# Substitutions in a nanobody designed against a PIN domain protein

The starting design is a 123-residue nanobody modelled against a largely helical face of a PIN domain-containing protein from Methanobrevibacter. All structures and changes in binding described here come from computation, not measurement.

Target sequence: MIFLDTSYIIGLIIKNDRYCNISNDIKSNLKNEAKITNITVLIEVLNSLNKYNFHGDVGELVKYLLSCNIFHFLTFDDYQIAINLFKYYDGGINFSDCTILESMQKHGITRIASFDSDFDKIRGIQRIGGV

Starting design: QVQLQESGGGLVQAGGSLRLSCTASGRTSSIRAMGWFRQAPGKDREFVAAILLLFGVPDNAGSVKGRFTISRDNAKNTVYLQMNSLKPEDTAVYYCAALNYGSSPRRDNYAYWGQGTQVTVSS

Folding the sequences together gives this model.
Amino acid sequence: MIFLDTSYIIGLIIKNDRYCNISNDIKSNLKNEAKITNITVLIEVLNSLNKYNFHGDVGELVKYLLSCNIFHFLTFDDYQIAINLFKYYDGGINFSDCTILESMQKHGITRIASFDSDFDKIRGIQRIGGV
Amino acid sequence: QVQLQESGGGLVQAGGSLRLSCTASGRTSSIRAMGWFRQAPGKDREFVAAILLLFGVPDNAGSVKGRFTISRDNAKNTVYLQMNSLKPEDTAVYYCAALNYGSSPRRDNYAYWGQGTQVTVSS
């Protein structure tokens, strides 16, 4: 099972994104693998659509993300752990990524599809981000 | 089904140090966190420290911050609680506990518990 990060999703849906080709290659390799994402990724993807002048179907995009094998709606307790991770990494990992780390840790997930090299700072994570 | 075995409790003078160990056996791949709770006579069991096993990230109760350090050895399925600058109020039965994947880190959600080990801090 692999966690789908915001940068990977943006590469799939924005044709002129610099990661478009890499995201599609990753997608082909993941076709039979179970997928997880969370509410933070959904929020970040939707917020990014304004930046990229997205012309696709927002409803189908939301449906795609919500149809992951696990879609983690973080609870109050999950955010408390994410805050602890944020303090522990002391500015090395932003808070949005700390919510992703909690989703991964809570569900035993070690692989992430992402172009954010900050995940390389985390022991026990394999980042799938192209070459 | 996970079994937890504590060791390292005992009697120590105030200002001294003690190291607790907890070894997990059985289906240890099902647990996301291990930690320590303590119970003094006539009090509720309270959180002391836990560590997220996947990333090795600790969390300490405010009352022990800076004095206690939780660590792990994944090869041995063991967590350690290093207790420094011990005070008489640290006297309690210390319980190892483990949390399954998918659970929130509330006391009531810890699925596995050790038998406890007594820590006594004399003045």

Residues are numbered sequentially along each chain, not by an antibody scheme. The binder's CDR2 lays L52, L54, F55 and V57 across a target surface that includes L85, Y88, L101, Q105 and I122. In CDR1, R32 forms a salt bridge with target E102. In CDR3, G102 makes a backbone hydrogen bond with target K106, P105 rests on target I81, and R106 pairs with target D77.

## Round 1: L52Y

Against the starting design, the L52Y variant wins on predicted affinity and is carried forward. Leucine touches only target Q105, whereas tyrosine also reaches I81. Covering this hydrophobic side chain plausibly outweighs the loss of binder R32's hydrogen bonds to target Q105.

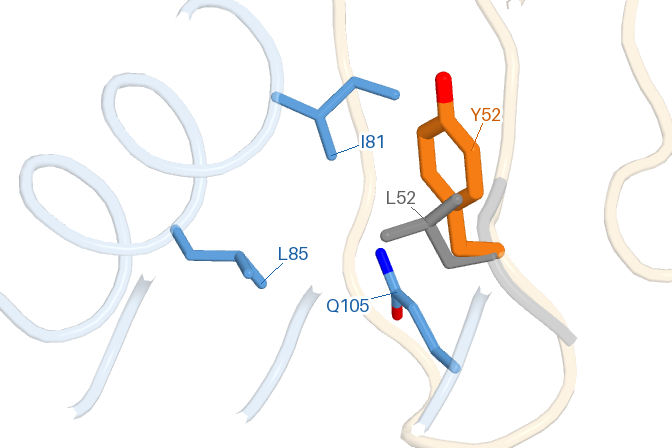
L52Y, with the old side chain in gray, the new one in orange, and target I81, L85 and Q105 in blue. Throughout, dashed lines are the polar contacts of just the one model drawn; the text goes by what most predictions agree on, which may be fewer bonds.

## Round 2: R32I and G102M

Computed against the best design so far, R32I with G102M is strongly negative for binding. Isoleucine stays beside target K106 but cannot form the salt bridge to E102, and binder M102 loses glycine's backbone hydrogen bond to target K106. Either loss could be responsible.

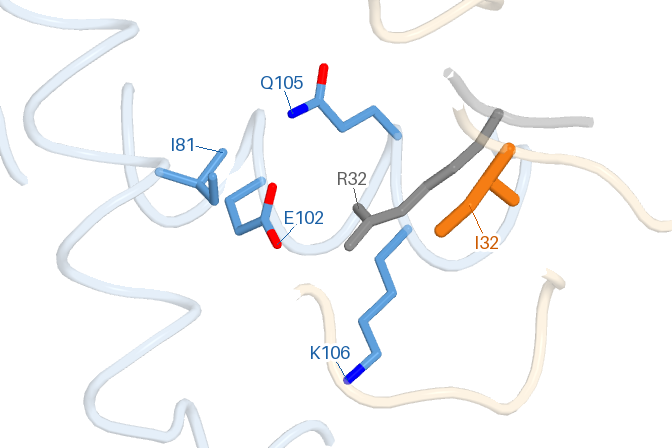
R32I with target I81, E102, Q105 and K106.

## Round 3: Y52H and G56T

Under Y52H and G56T, predicted binding is essentially unaffected, and neither is kept. Histidine spans target I81 and Q105 as tyrosine does, suggesting that a smaller ring can serve here. The threonine, also in CDR2, only grazes target Y88 and R123.

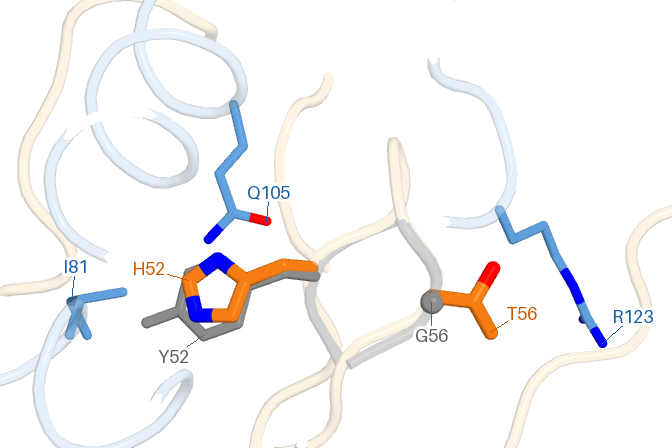
Y52H and G56T with target I81, Q105 and R123.

## Round 4: P105F

Against the best design so far, the P105F variant loses heavily on predicted affinity. Proline's contact with target I81 disappears, and phenylalanine finds no stable partner. In this background, the compact, rigid proline may help seat CDR3.

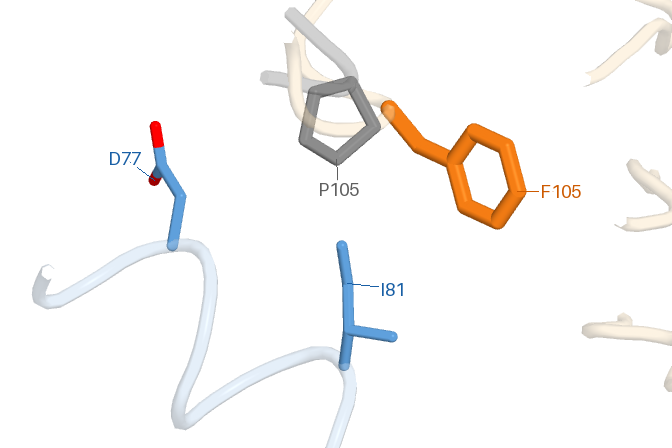
P105F with target D77 and I81.

## Round 5: Y101F and G102A

The computed effect of Y101F with G102A is negative for binding. Without its hydroxyl, the CDR3 ring still meets target G108 but leaves Q105, while alanine preserves the backbone hydrogen bond to target K106. The cost could lie in the missing hydroxyl or the added methyl.

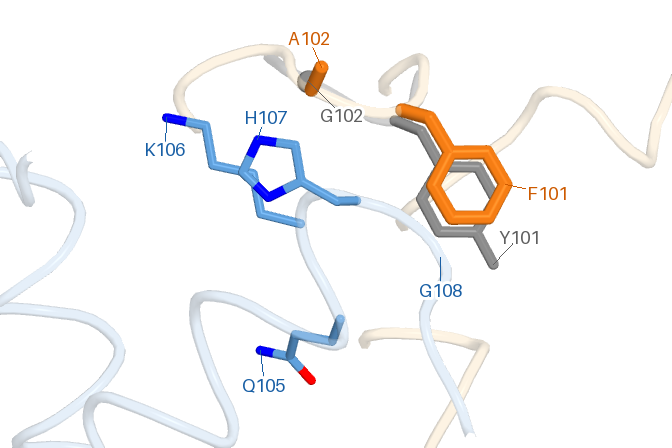
Y101F and G102A with target Q105, K106, H107 and G108.

## Round 6: V57I

Under V57I, modelled binding is about the same, so valine stays. Both side chains lie against target L85, Y88 and Y89. The extra carbon reaches no new residue on this hydrophobic patch.

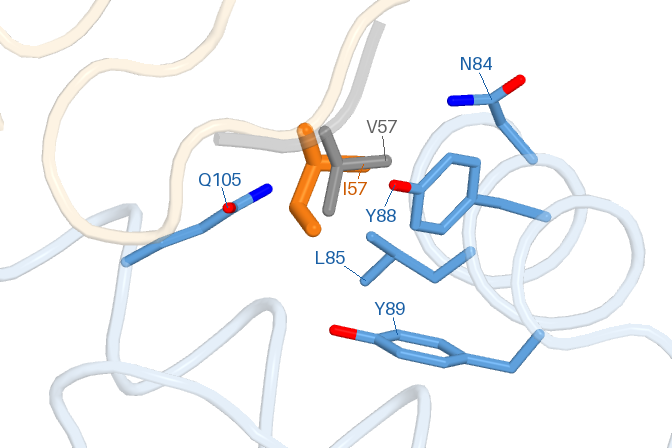
V57I with target N84, L85, Y88, Y89 and Q105.

## Round 7: F55H

The F55H variant ties with the best design so far on predicted affinity and is not adopted. Histidine keeps target L101 and Q105 and gains L85, but gives up M104, I122 and I125. Binder R32 recovers its hydrogen bonds to target Q105, which may offset the reduced hydrophobic contact.

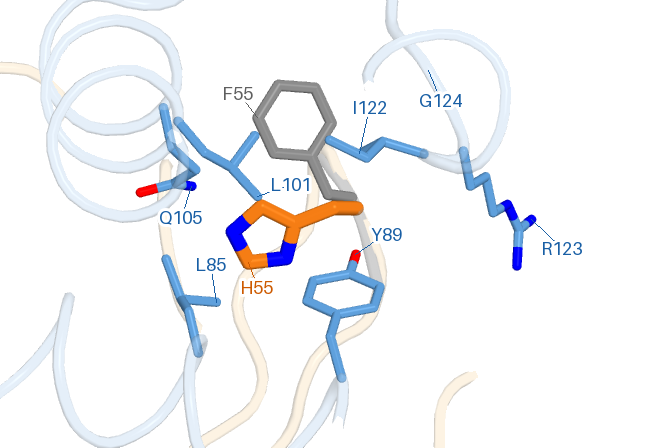
F55H with target L85, Y89, L101, Q105, I122, R123 and G124.

## Round 8: R106G

Computed against the best design so far, R106G is negative for binding. Arginine lies against target D77 and pairs with its carboxylate, whereas glycine makes no lasting contact. The lost salt bridge is the likeliest cause.

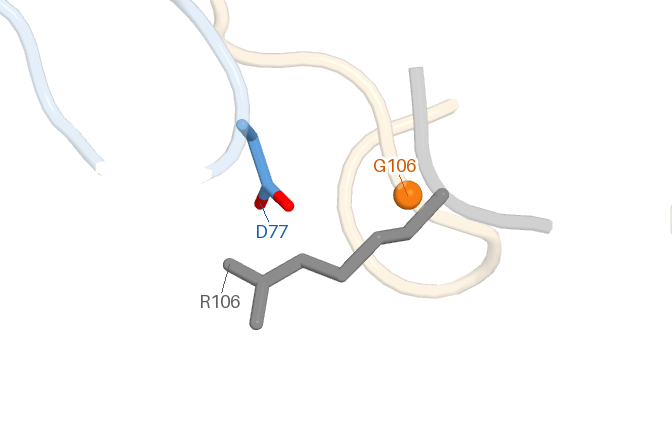
R106G with target D77.

## Round 9: P105L

Under P105L, binding is predicted to be far worse. Leucine fails to hold proline's contact with target I81, and neighbouring binder S104 leaves target D77. Hydrophobicity alone appears insufficient at this position.

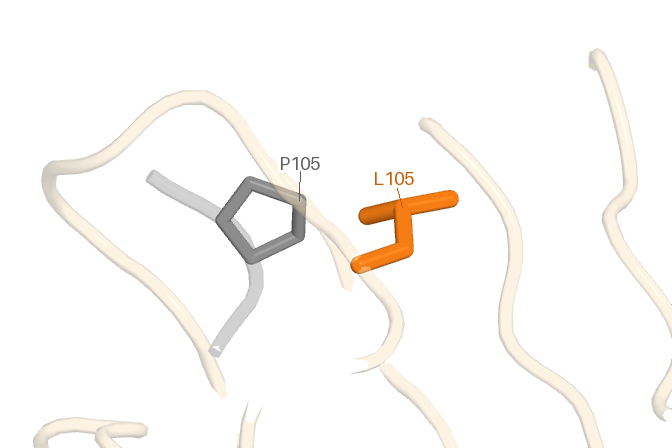
P105L, with the old binder laid onto the new pose and no target residue close enough to draw.

## Round 10: F55W

Against the best design so far, the F55W variant wins on predicted affinity, and the substitution is kept alongside L52Y. Tryptophan retains phenylalanine's contacts with target L101, M104, Q105, I122 and I125 and adds a hydrogen bond to the L101 backbone. The indole seems suited to this site because it offers an NH donor without sacrificing nonpolar surface.

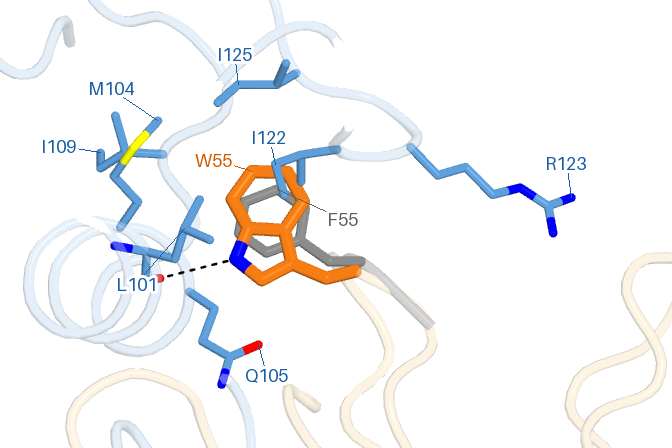
F55W with target L101, M104, Q105, I109, I122, R123 and I125.

## Round 11: R106S

The computed outcome of R106S is negative for binding. Serine, short and uncharged, loses the salt bridge and all stable contact with target D77. As with glycine, the result suggests that arginine's reach and charge matter.

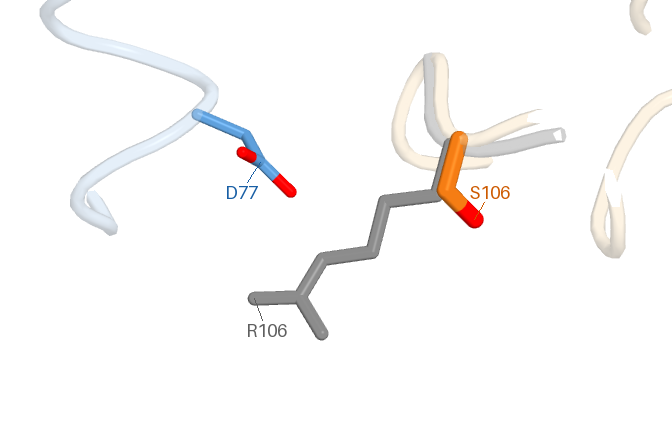
R106S with target D77.

## Round 12: P105Y

Under P105Y, modelled binding is far worse. Tyrosine touches target I81 as proline does, although binder Y101 leaves target Q105. The contacts do not explain so large a loss.

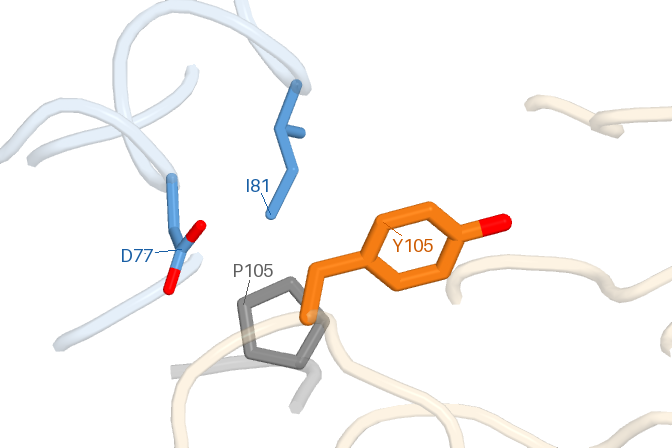
P105Y with target D77 and I81.

## Round 13: R32E

The R32E variant loses to the best design so far on predicted affinity. This CDR1 side chain moves from target K106 to Q105, and its salt bridge with target E102 becomes a close approach of two negative charges. Repulsion probably contributes.

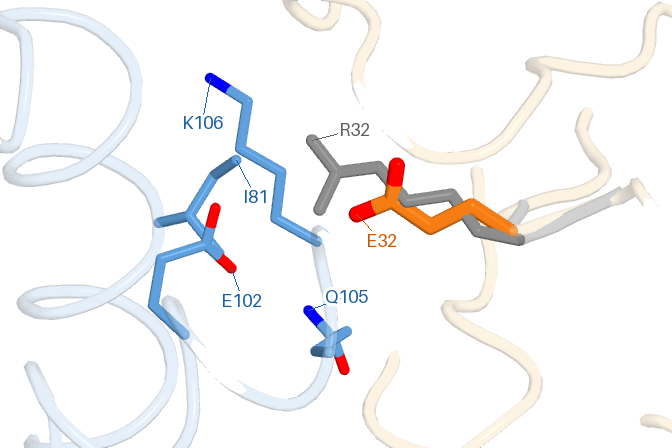
R32E with target I81, E102, Q105 and K106.

## Round 14: D59Y and P105F

Computed against the best design so far, D59Y with P105F is strongly positive for binding, and both are carried forward. In CDR2, tyrosine keeps aspartate's contact with target N84 and extends to I81. In CDR3, phenylalanine covers target D77 and Q80 as well as I81. Binder R32 meanwhile gives up its salt bridge and shifts to target H107 and G108.

Both new rings meet the same target helix around I81, so the tyrosine may help seat a phenylalanine that finds no partner in round 4. This remains an inference, because D59Y is never tried alone and the binder has also gained W55 since that round.

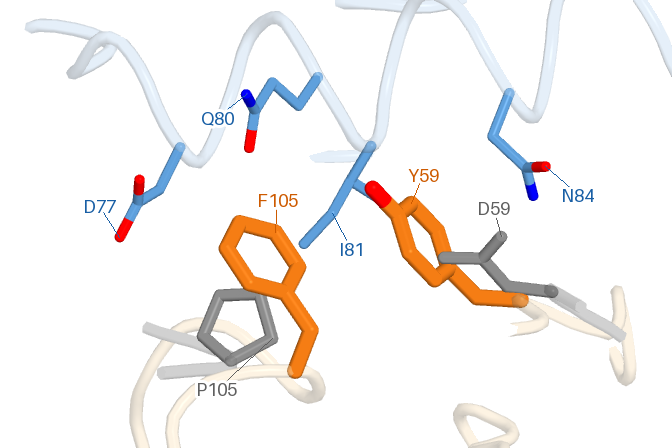
D59Y and P105F with target D77, Q80, I81 and N84.

## Round 15: R32Y and S103Y

Under R32Y and S103Y, predicted binding is far worse. Binder Y32 trades target H107 and G108 for Q105, K106 and a hydrogen bond to E102. In CDR3, Y103 loses serine's contact with target D77, and Y101 loses its hydrogen bond to target H107. The effects of the two substitutions cannot be separated.

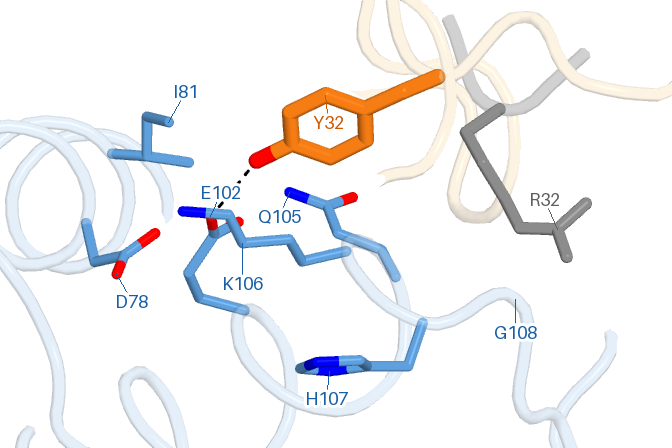
R32Y with target D78, I81, E102, Q105, K106, H107 and G108.

## Round 16: S103G

Against the best design so far, the S103G variant loses heavily on predicted affinity. Serine sits against target D77, whereas glycine only brushes I81, and the hydrogen bond from binder Y101 to target H107 again disappears. The serine may support the shape of CDR3 as well as making its own contact.

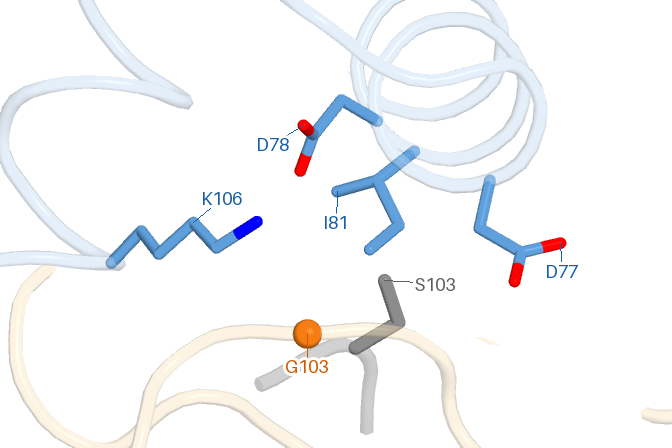
S103G with target D77, D78, I81 and K106.

## Round 17: Y101V

The computed effect of Y101V is negative for binding. Tyrosine lies along target K106 and H107 and hydrogen-bonds to the latter. Valine keeps none of these contacts, presumably because it is too short and has no polar group.

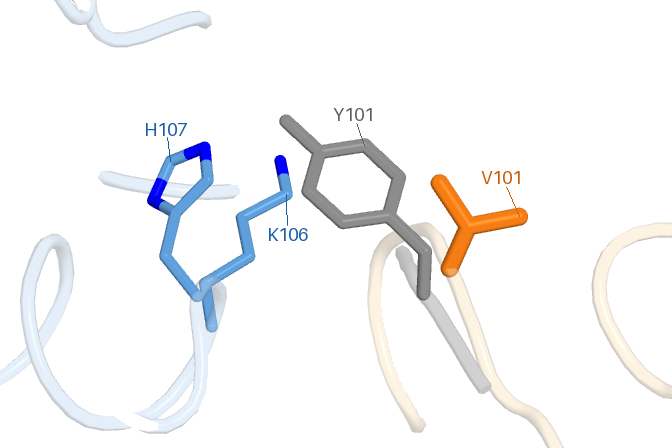
Y101V with target K106 and H107.

## Round 18: Y59S and R106Y

Under Y59S and R106Y, binding is expected to be far worse. Serine loses target I81 and scarcely reaches N84, while binder Y106 exchanges the salt bridge with target D77 for a hydrogen bond to Q80. Both changes plausibly cost something, but neither is isolated.

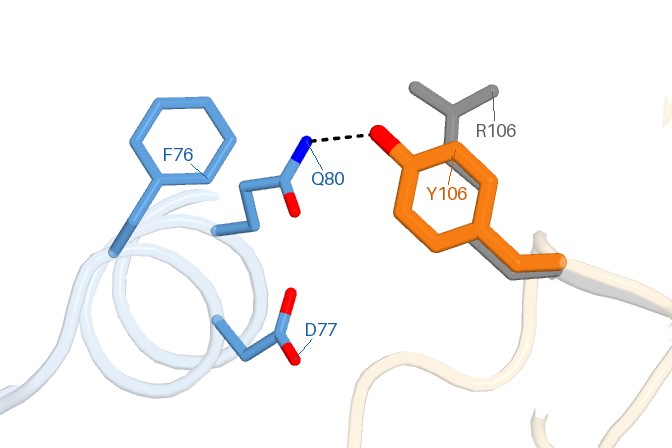
R106Y, with the old binder laid onto the new pose, beside target F76, D77 and Q80.

## The design with L52Y, F55W, D59Y and P105F

The best design overall comes from round 14 and is predicted to bind far better than the starting design, with a confidently modelled interface.

Final design: QVQLQESGGGLVQAGGSLRLSCTASGRTSSIRAMGWFRQAPGKDREFVAAIYLLWGVPYNAGSVKGRFTISRDNAKNTVYLQMNSLKPEDTAVYYCAALNYGSSFRRDNYAYWGQGTQVTVSS

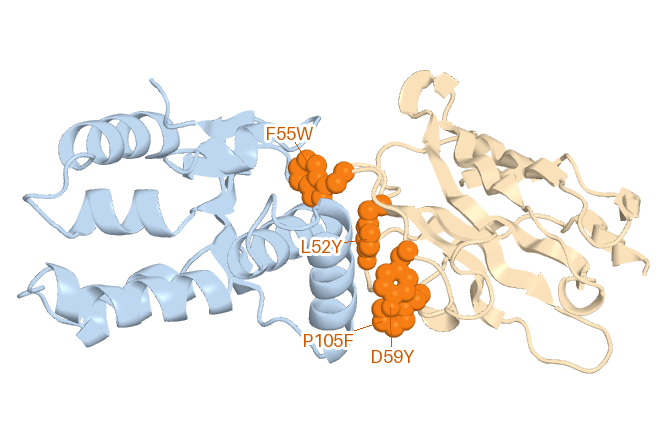
The final complex, with the target in pale blue, the binder in pale orange, and side chains that differ from the start as orange spheres.

The predictions favor a hydrophobic, aromatic-rich CDR2. Binder position 52 does well with a ring spanning target I81 and Q105, and position 55 with a tryptophan that lies among target L101, M104, I122 and I125 while bonding to the backbone. Valine is enough at 57. Tyrosine at 59 and phenylalanine at 105 are favored as a pair around target I81.

In CDR3, the predictions favor tyrosine at 101 for its hydrogen bond to target H107, and serine at 103 and arginine at 106 against target D77. Glycine is the safer choice at binder position 102, though it is never varied alone. They argue against an acidic residue at 32 near target E102, against trimming the side chains at 101, 103 or 106, and against replacing P105 with a bulkier residue while the binder still carries D59.